Engineer: What is the starting design, and how does it sit?

The target is an HPt domain-containing protein from Rhodovulum, possibly a single domain of it: MFVDLGEARAEGLIEMSVGRIEELLARLAIAAEDGRPETCAGLAREIRAVSDMIGLLSLSWAARGVERAALSRDPVALAATRDRLRRMALRSFRLTEELRHRSG

The binder is an antibody Fv: VH: QVQLVQSGAEVKKPGSSVKVSCKASGYSIEYLAISWVRQAPGQGLEYLGYIRILIDYTNYNEKFKGRVTITADKSTSTAYMELSSLRSEDTAVYYCARIFYTSDGGPALDVWGQGTMVTVSS VL: DVVMTQSPLSLPVTLGQPASISCRSSQSVDLSNGNTNLNWFQQRPGQSPRRLIYKVSNRLSGVPDRFSGSGSGTDFTLKISRVEAEDVGVYYCMQMATTIPTFGQGTKLEIK

This is the structural model for those sequences.
Amino acid sequence: MFVDLGEARAEGLIEMSVGRIEELLARLAIAAEDGRPETCAGLAREIRAVSDMIGLLSLSWAARGVERAALSRDPVALAATRDRLRRMALRSFRLTEELRHRSG
Amino acid sequence: QVQLVQSGAEVKKPGSSVKVSCKASGYSIEYLAISWVRQAPGQGLEYLGYIRILIDYTNYNEKFKGRVTITADKSTSTAYMELSSLRSEDTAVYYCARIFYTSDGGPALDVWGQGTMVTVSS
Amino acid sequence: DVVMTQSPLSLPVTLGQPASISCRSSQSVDLSNGNTNLNWFQQRPGQSPRRLIYKVSNRLSGVPDRFSGSGSGTDFTLKISRVEAEDVGVYYCMQMATTIPTFGQGTKLEIK
């Protein structure tokens, strides 16, 4: 079954954006371990921006939570909001991958 | 900063399977995507597939007809590629490579393992 | 599948002279955001591939400025303005606009 050219290019953009968010999450994990809250906030803002671009609104909202917790310099809140961000990323990326898989 | 170190060379008989490992360091591997690419002697590069480790999601090149399986173990920071029902034409160097995404470059294979030679002969 | 076709497949070049490698795609490799995900890799003898050029024309840090990329649509070119001995190897174009990326066949550059 052929995927038309428009679908293949849309899937490429989604793939690129999800991969960008994964890279940002990996960097966020390191920044949090290093105790760098301003870096965490900046990375969370980037995650929010990319998530908004591709319509992952729950992920975007969770990223806003991490940003706020990082700026407040509350390590317990930062850990809790990061865990929520991870759970939303997992759910969002599974749904995105399932849709791409089915479009063939 | 990121290093990918692969398992050693293997000699296999036709019909058997091989499992190549790729250990990552310098990153929280959980959030990475790892690709596998092979190169037959004197030939070009051929993409096998990838795994997105966070979601345990794999996607494979259709050419391999379900013979390839890609997995990861987060606790050891190691990705694996298993190729079954080996044939002589599967003789190749097998590379793992990290998919890297930048805001200005898009996805690419920026970090490569050293390669693992797999020889299939009777 | 998006097929990437390179020419020439073998490129003997005199030291100090320019070299040019063509890569054509069977379909557009533009993303919907307007970016073109076309990459060039170099594989020196006995080494893993390494990326030289991303997004058609952007050199990675540490890549000499004698390497340049250009092109649009389905036609792309890698140029080396003055070939040096260290440039010997195989050059690949690769697209990553689709879920499964594809490589060109490779162009073996040799000093004659």

Analyst: Structures and binding effects here are all model predictions, with nothing measured. Numbering is sequential along each chain; binder residues are marked heavy or light.

The Fv lies across target helices. Heavy Y31 rests on target L25 and A26, heavy L54 and I55 cover the patch around target F93, and heavy Y101 and light L31 meet target M16. Salt bridges join heavy E30 to target R86, heavy R98 to target E23, and heavy R52 to target E15, E22 and E97.

Engineer: What does heavy Y31G+Y101S do?

Analyst: Predicted affinity falls. The CDR-H1 tyrosine covers target L25 and A26, and the CDR-H3 tyrosine covers target M16, G19 and R20. The variant cannot be placed reliably. Lost aromatic surface is a plausible cause, though neither substitution is isolated.

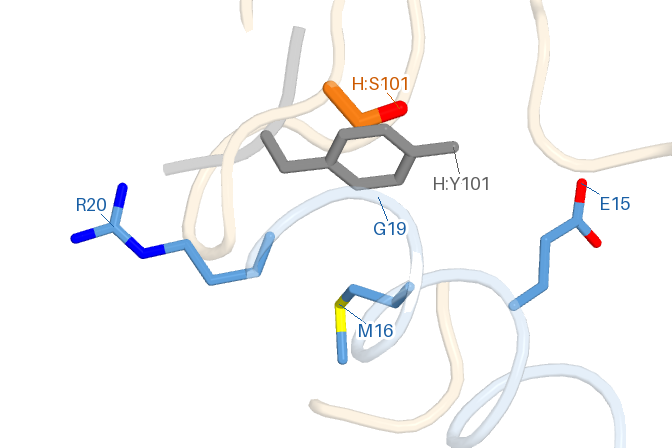
Heavy Y101S near target E15, M16, G19 and R20, with the old side chain gray, the new one orange and target residues blue. Each close-up shows one of several predicted models, with close polar atoms joined by dashes; some don't hold up in repeat predictions, and the text doesn't count them.

Engineer: And heavy Y31N+L32Q?

Analyst: Against the start, predicted affinity decreases. CDR-H1 loses the ring on target L25 and A26, along with a leucine that has no stable target contact. The binding geometry becomes uncertain, perhaps because polar amides replace hydrophobic packing poorly.

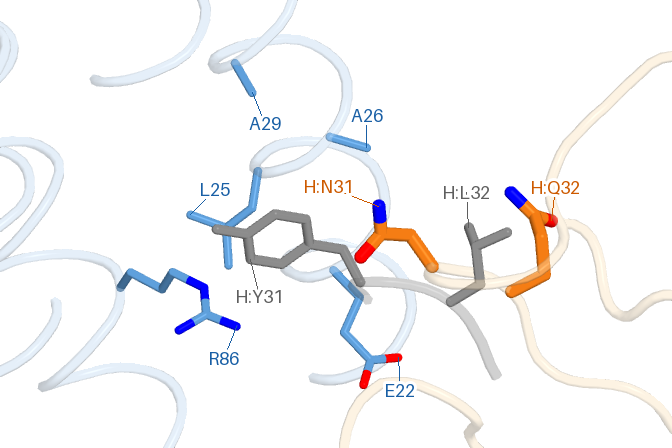
Heavy Y31N+L32Q near target E22, L25, A26, A29 and R86.

Engineer: How about heavy F100R + light S32E?

Analyst: Predicted affinity is about unchanged. In CDR-H3, arginine keeps phenylalanine's contact with target E23 and adds a salt bridge, but approaches the positive target R20. In CDR-L1, serine only grazes target L13, whereas glutamate meets target A8, R9 and G12 and hydrogen-bonds to the R9 backbone. Repulsion may offset the gains.

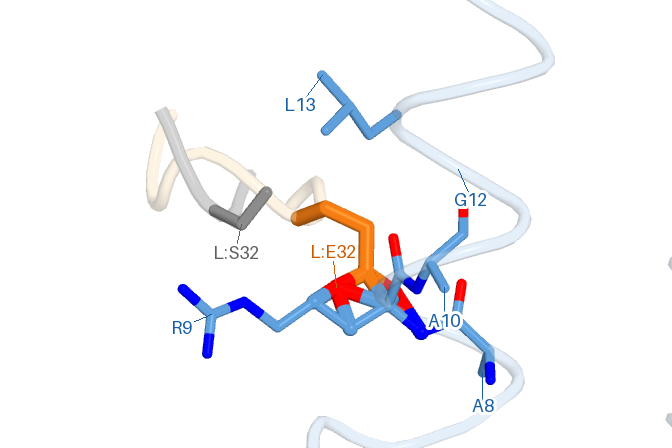
Light S32E near target A8, R9, G12 and L13.

Engineer: What about heavy E30Y+Y101F + light S32D?

Analyst: Predicted affinity falls, so the start remains the best design so far. The substitutions remove the charge pairing with target R86, take a hydroxyl off the ring beside target M16, and put an acid near target L13. Losing the salt bridge may matter, but no dependable structure shows the new contacts.

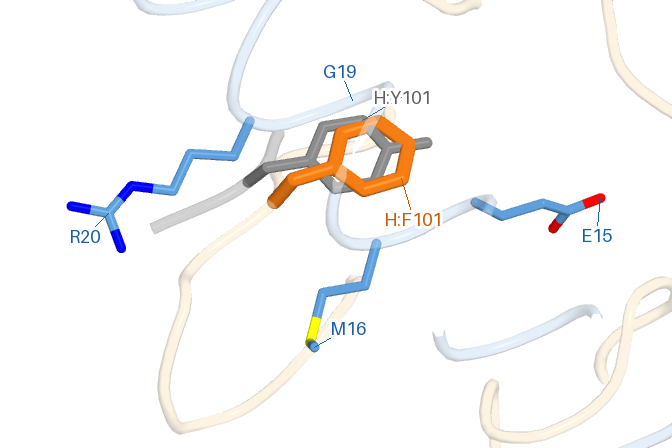
Heavy Y101F near target E15, M16, G19 and R20.

Engineer: What happens with heavy L54F+T102S + light S32P?

Analyst: Predicted affinity rises sharply, making this the best design so far. The binder shifts, and heavy F54 in CDR-H2 keeps leucine's contacts with target R86, A89 and F93 while adding E22 and L90. Light P32 settles against target G12 and L13, where serine hardly reaches. Heavy S102, like threonine, only skims target R20. Fuller nonpolar packing probably helps, though this variant cannot apportion the credit.

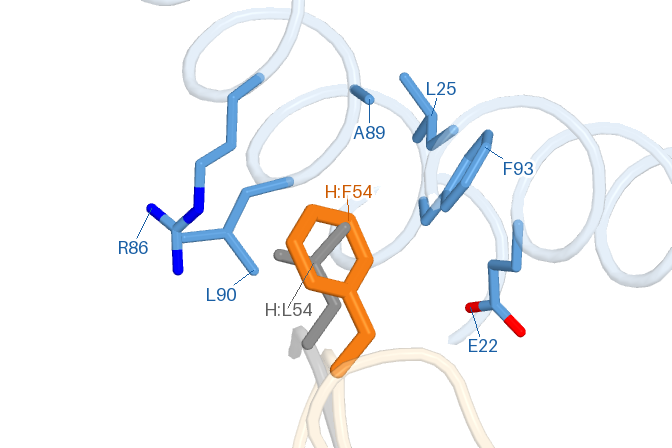
Heavy L54F among target E22, R86, A89, L90 and F93.

Engineer: And adding heavy G106D?

Analyst: Predicted affinity increases, and the substitution is kept. Both glycine and aspartate only brush target M16 from CDR-H3, so direct contacts do not explain it. Elsewhere, light P32 gains contact with target M16 and a backbone hydrogen bond to target R9, while heavy Y50 loses its hydrogen bond to target E15.

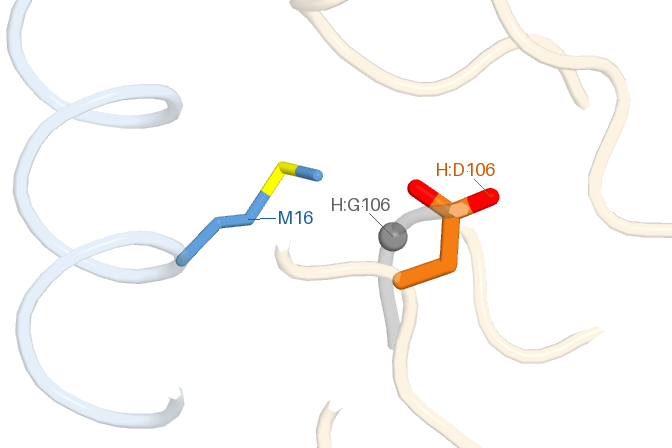
Heavy G106D near target M16.

Engineer: How does heavy S103P + light L31D fare?

Analyst: Predicted affinity decreases, and both are dropped. Proline in CDR-H3 contacts target R20 more fully than serine does. Light D31 still lies against target M16, but a carboxylate probably suits that nonpolar side chain less than leucine. Proline could also strain its loop.

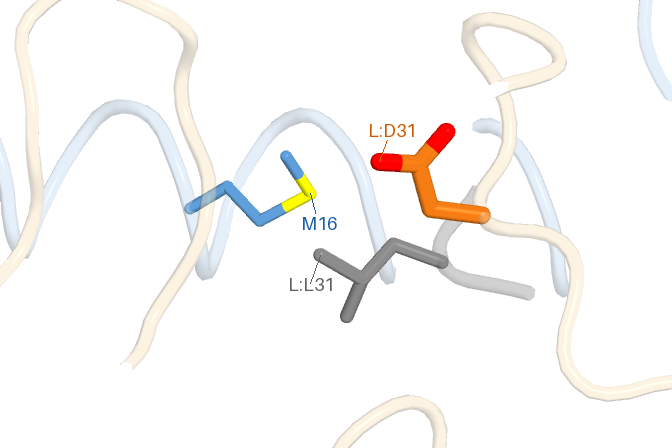
Light L31D beside target M16.

Engineer: What about heavy R52N alone?

Analyst: Predicted affinity falls steeply, so arginine stays. In the best design so far, this CDR-H2 residue forms salt bridges with target E22 and E97. The variant has no trustworthy placement; short, neutral asparagine presumably lacks both the reach and the charge for those acids.

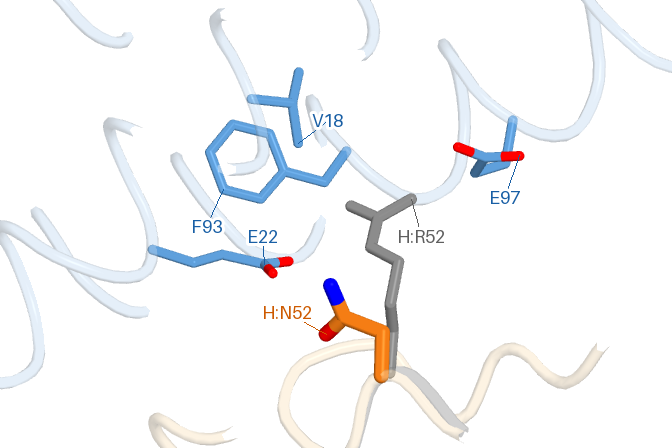
Heavy R52N, laid onto the earlier design's pose, near target V18, E22, F93 and E97.

Engineer: What comes of heavy S28P+Y57K?

Analyst: Predicted affinity rises, and both carry forward. In CDR-H1, serine has no lasting target contact, whereas proline rests on target A26 and I30. In CDR-H2, tyrosine's contact with target H101 gives way to lysine's salt bridges with target E15 and E97, despite the positive target R100 nearby. Heavy Y27 also gains a hydrogen bond to target E23. Packing, charge pairing or both could be responsible.

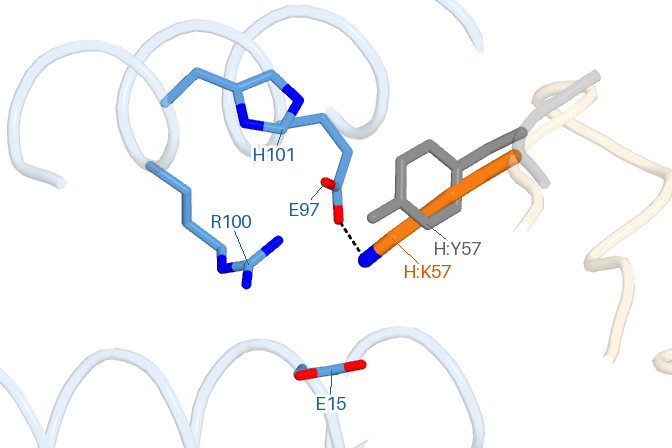
Heavy Y57K near target E15, E97, R100 and H101.

Engineer: And light P32A?

Analyst: Predicted affinity holds about level, and proline stays. Alanine loses target M16 but keeps the backbone hydrogen bond to target R9 and the contacts with R9, G12 and L13. The ring seems dispensable here.

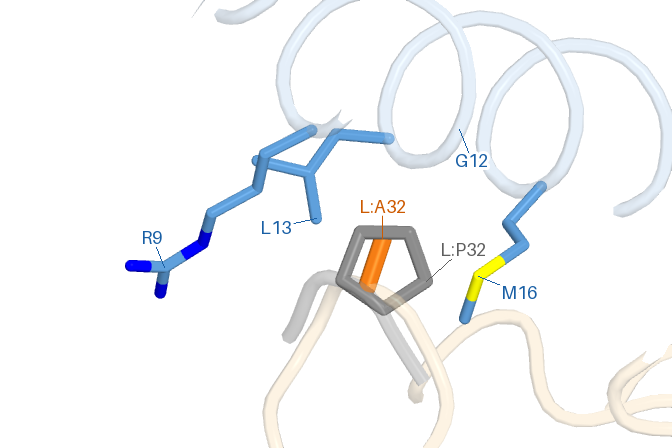
Light P32A near target R9, G12, L13 and M16.

Engineer: What about heavy I53T+F54L + light P32A?

Analyst: With these, predicted affinity falls, and none is kept. Leucine retains target L90 and F93 but loses E22, R86 and A89. Light P32A is neutral alone, which points to the heavy substitutions. The missing ring is a likely cause, though heavy I53T, with no stable target contact before or after, might alter CDR-H2's shape.

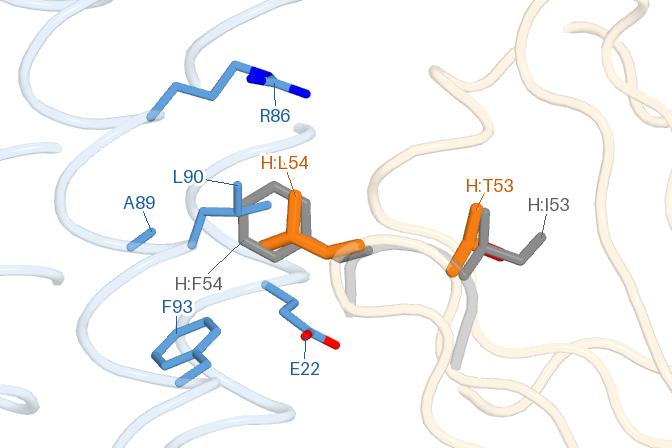
Heavy I53T+F54L near target E22, R86, A89, L90 and F93.

Engineer: How does heavy S103A + light P32A compare?

Analyst: Predicted affinity hardly moves, so neither is adopted. Heavy position 103 only grazes target R20 with either side chain, suggesting its hydroxyl contributes little. Light A32 again gives up just target M16.

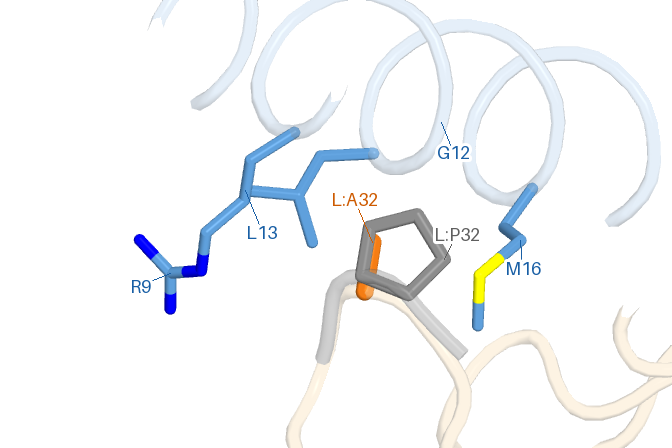
Light P32A beside target R9, G12, L13 and M16.

Engineer: What does heavy Y27A do?

Analyst: It leaves predicted affinity about the same, and tyrosine stays. The hydrogen bond to target E23 and contact with A26 disappear, and alanine just skims target I30. Heavy Y101 gains contact with target R20, which may compensate, or this CDR-H1 tyrosine may simply contribute little.

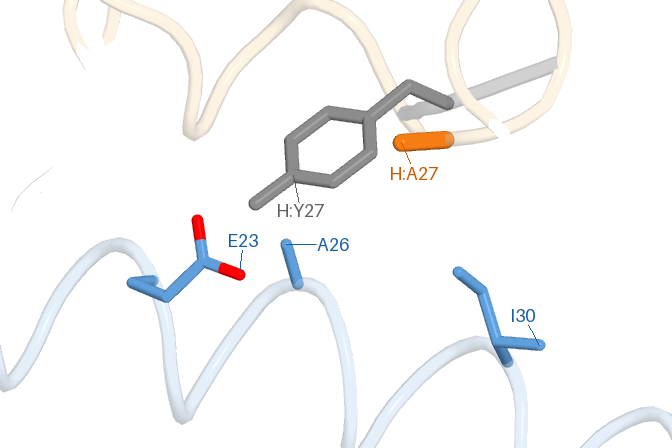
Heavy Y27A near target E23, A26 and I30.

Engineer: And heavy A33V + light P32A?

Analyst: Predicted affinity stays similar, and neither carries forward. Valine in CDR-H1 brushes target E22, where alanine has no steady contact, and light A32 behaves as before. Heavy Y50 regains its hydrogen bond to target E15 while heavy K57 loses its salt bridge there, possibly an even trade.

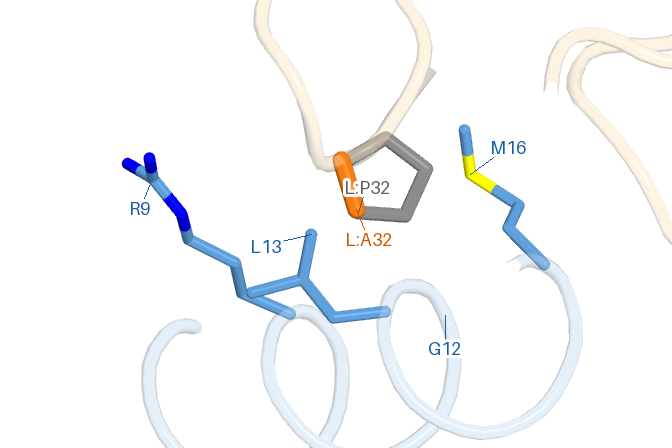
Light P32A with target R9, G12, L13 and M16.

Engineer: What happens with heavy S102D+S103N?

Analyst: There is little change in predicted affinity, so the serines remain. Both only skim target R20, as does aspartate, while asparagine lies against it and forms a hydrogen bond. Meanwhile heavy R52 exchanges its salt bridge with target E22 for a hydrogen bond to the target E15 backbone, which may cancel any benefit.

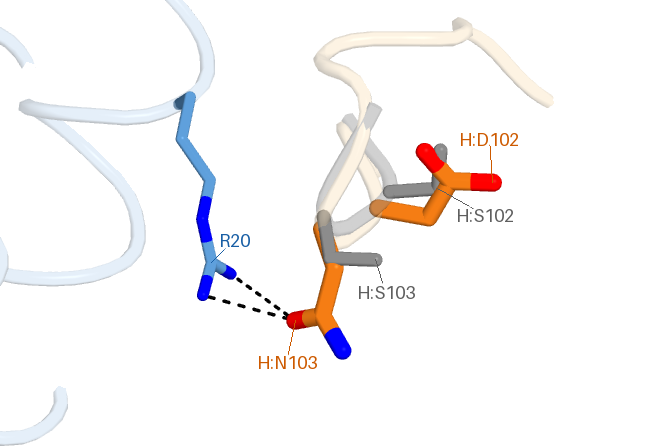
Heavy S102D+S103N near target R20.

Engineer: How about heavy F100I?

Analyst: Predicted affinity is essentially steady, and phenylalanine stays. Isoleucine largely withdraws from target E23, and heavy I55 loses target R94. Heavy Y101 may make up for this by contacting target R20 and forming a backbone hydrogen bond to target E23.

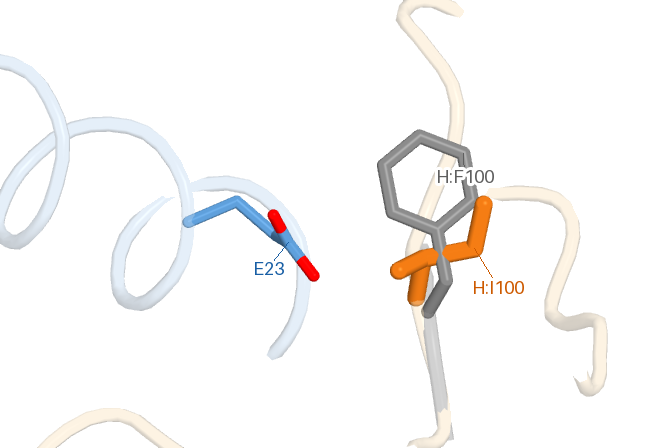
Heavy F100I near target E23.

Engineer: Which design is best overall?

Analyst: The one carrying heavy S28P+L54F+Y57K+T102S+G106D + light S32P. Its predicted affinity is far above the start's, and its interface is modelled with confidence.

Its sequence is: VH: QVQLVQSGAEVKKPGSSVKVSCKASGYPIEYLAISWVRQAPGQGLEYLGYIRIFIDKTNYNEKFKGRVTITADKSTSTAYMELSSLRSEDTAVYYCARIFYSSDGDPALDVWGQGTMVTVSS VL: DVVMTQSPLSLPVTLGQPASISCRSSQSVDLPNGNTNLNWFQQRPGQSPRRLIYKVSNRLSGVPDRFSGSGSGTDFTLKISRVEAEDVGVYYCMQMATTIPTFGQGTKLEIK

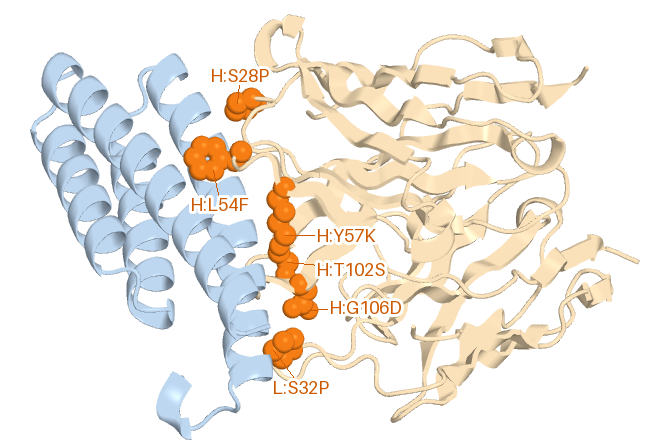
The whole final complex, with the target pale blue, the binder pale orange and side chains that differ from the start as orange spheres.

Engineer: So what does this target want from a binder?

Analyst: Most clearly, the predictions favor a long, positive side chain at heavy 52, facing the acids around target E22. They also favor aspartate over glycine at heavy 106, for unclear reasons.

Combined substitutions suggest an aromatic ring at heavy 54 against target A89, L90 and F93, lysine at heavy 57 between target E15 and E97, and proline at heavy 28 on target A26 and I30. At light 32, a compact proline or alanine fits against target G12 and L13.

Heavy 27, 100, 102 and 103 tolerate some variation, and extra polar contacts there need not raise predicted affinity. Above all, the predictions argue against a short, neutral residue at heavy 52. Less directly, they discourage shrinking heavy Y31, F54 or Y101, removing heavy E30's charge opposite target R86, and placing an acid at light 31 against target M16.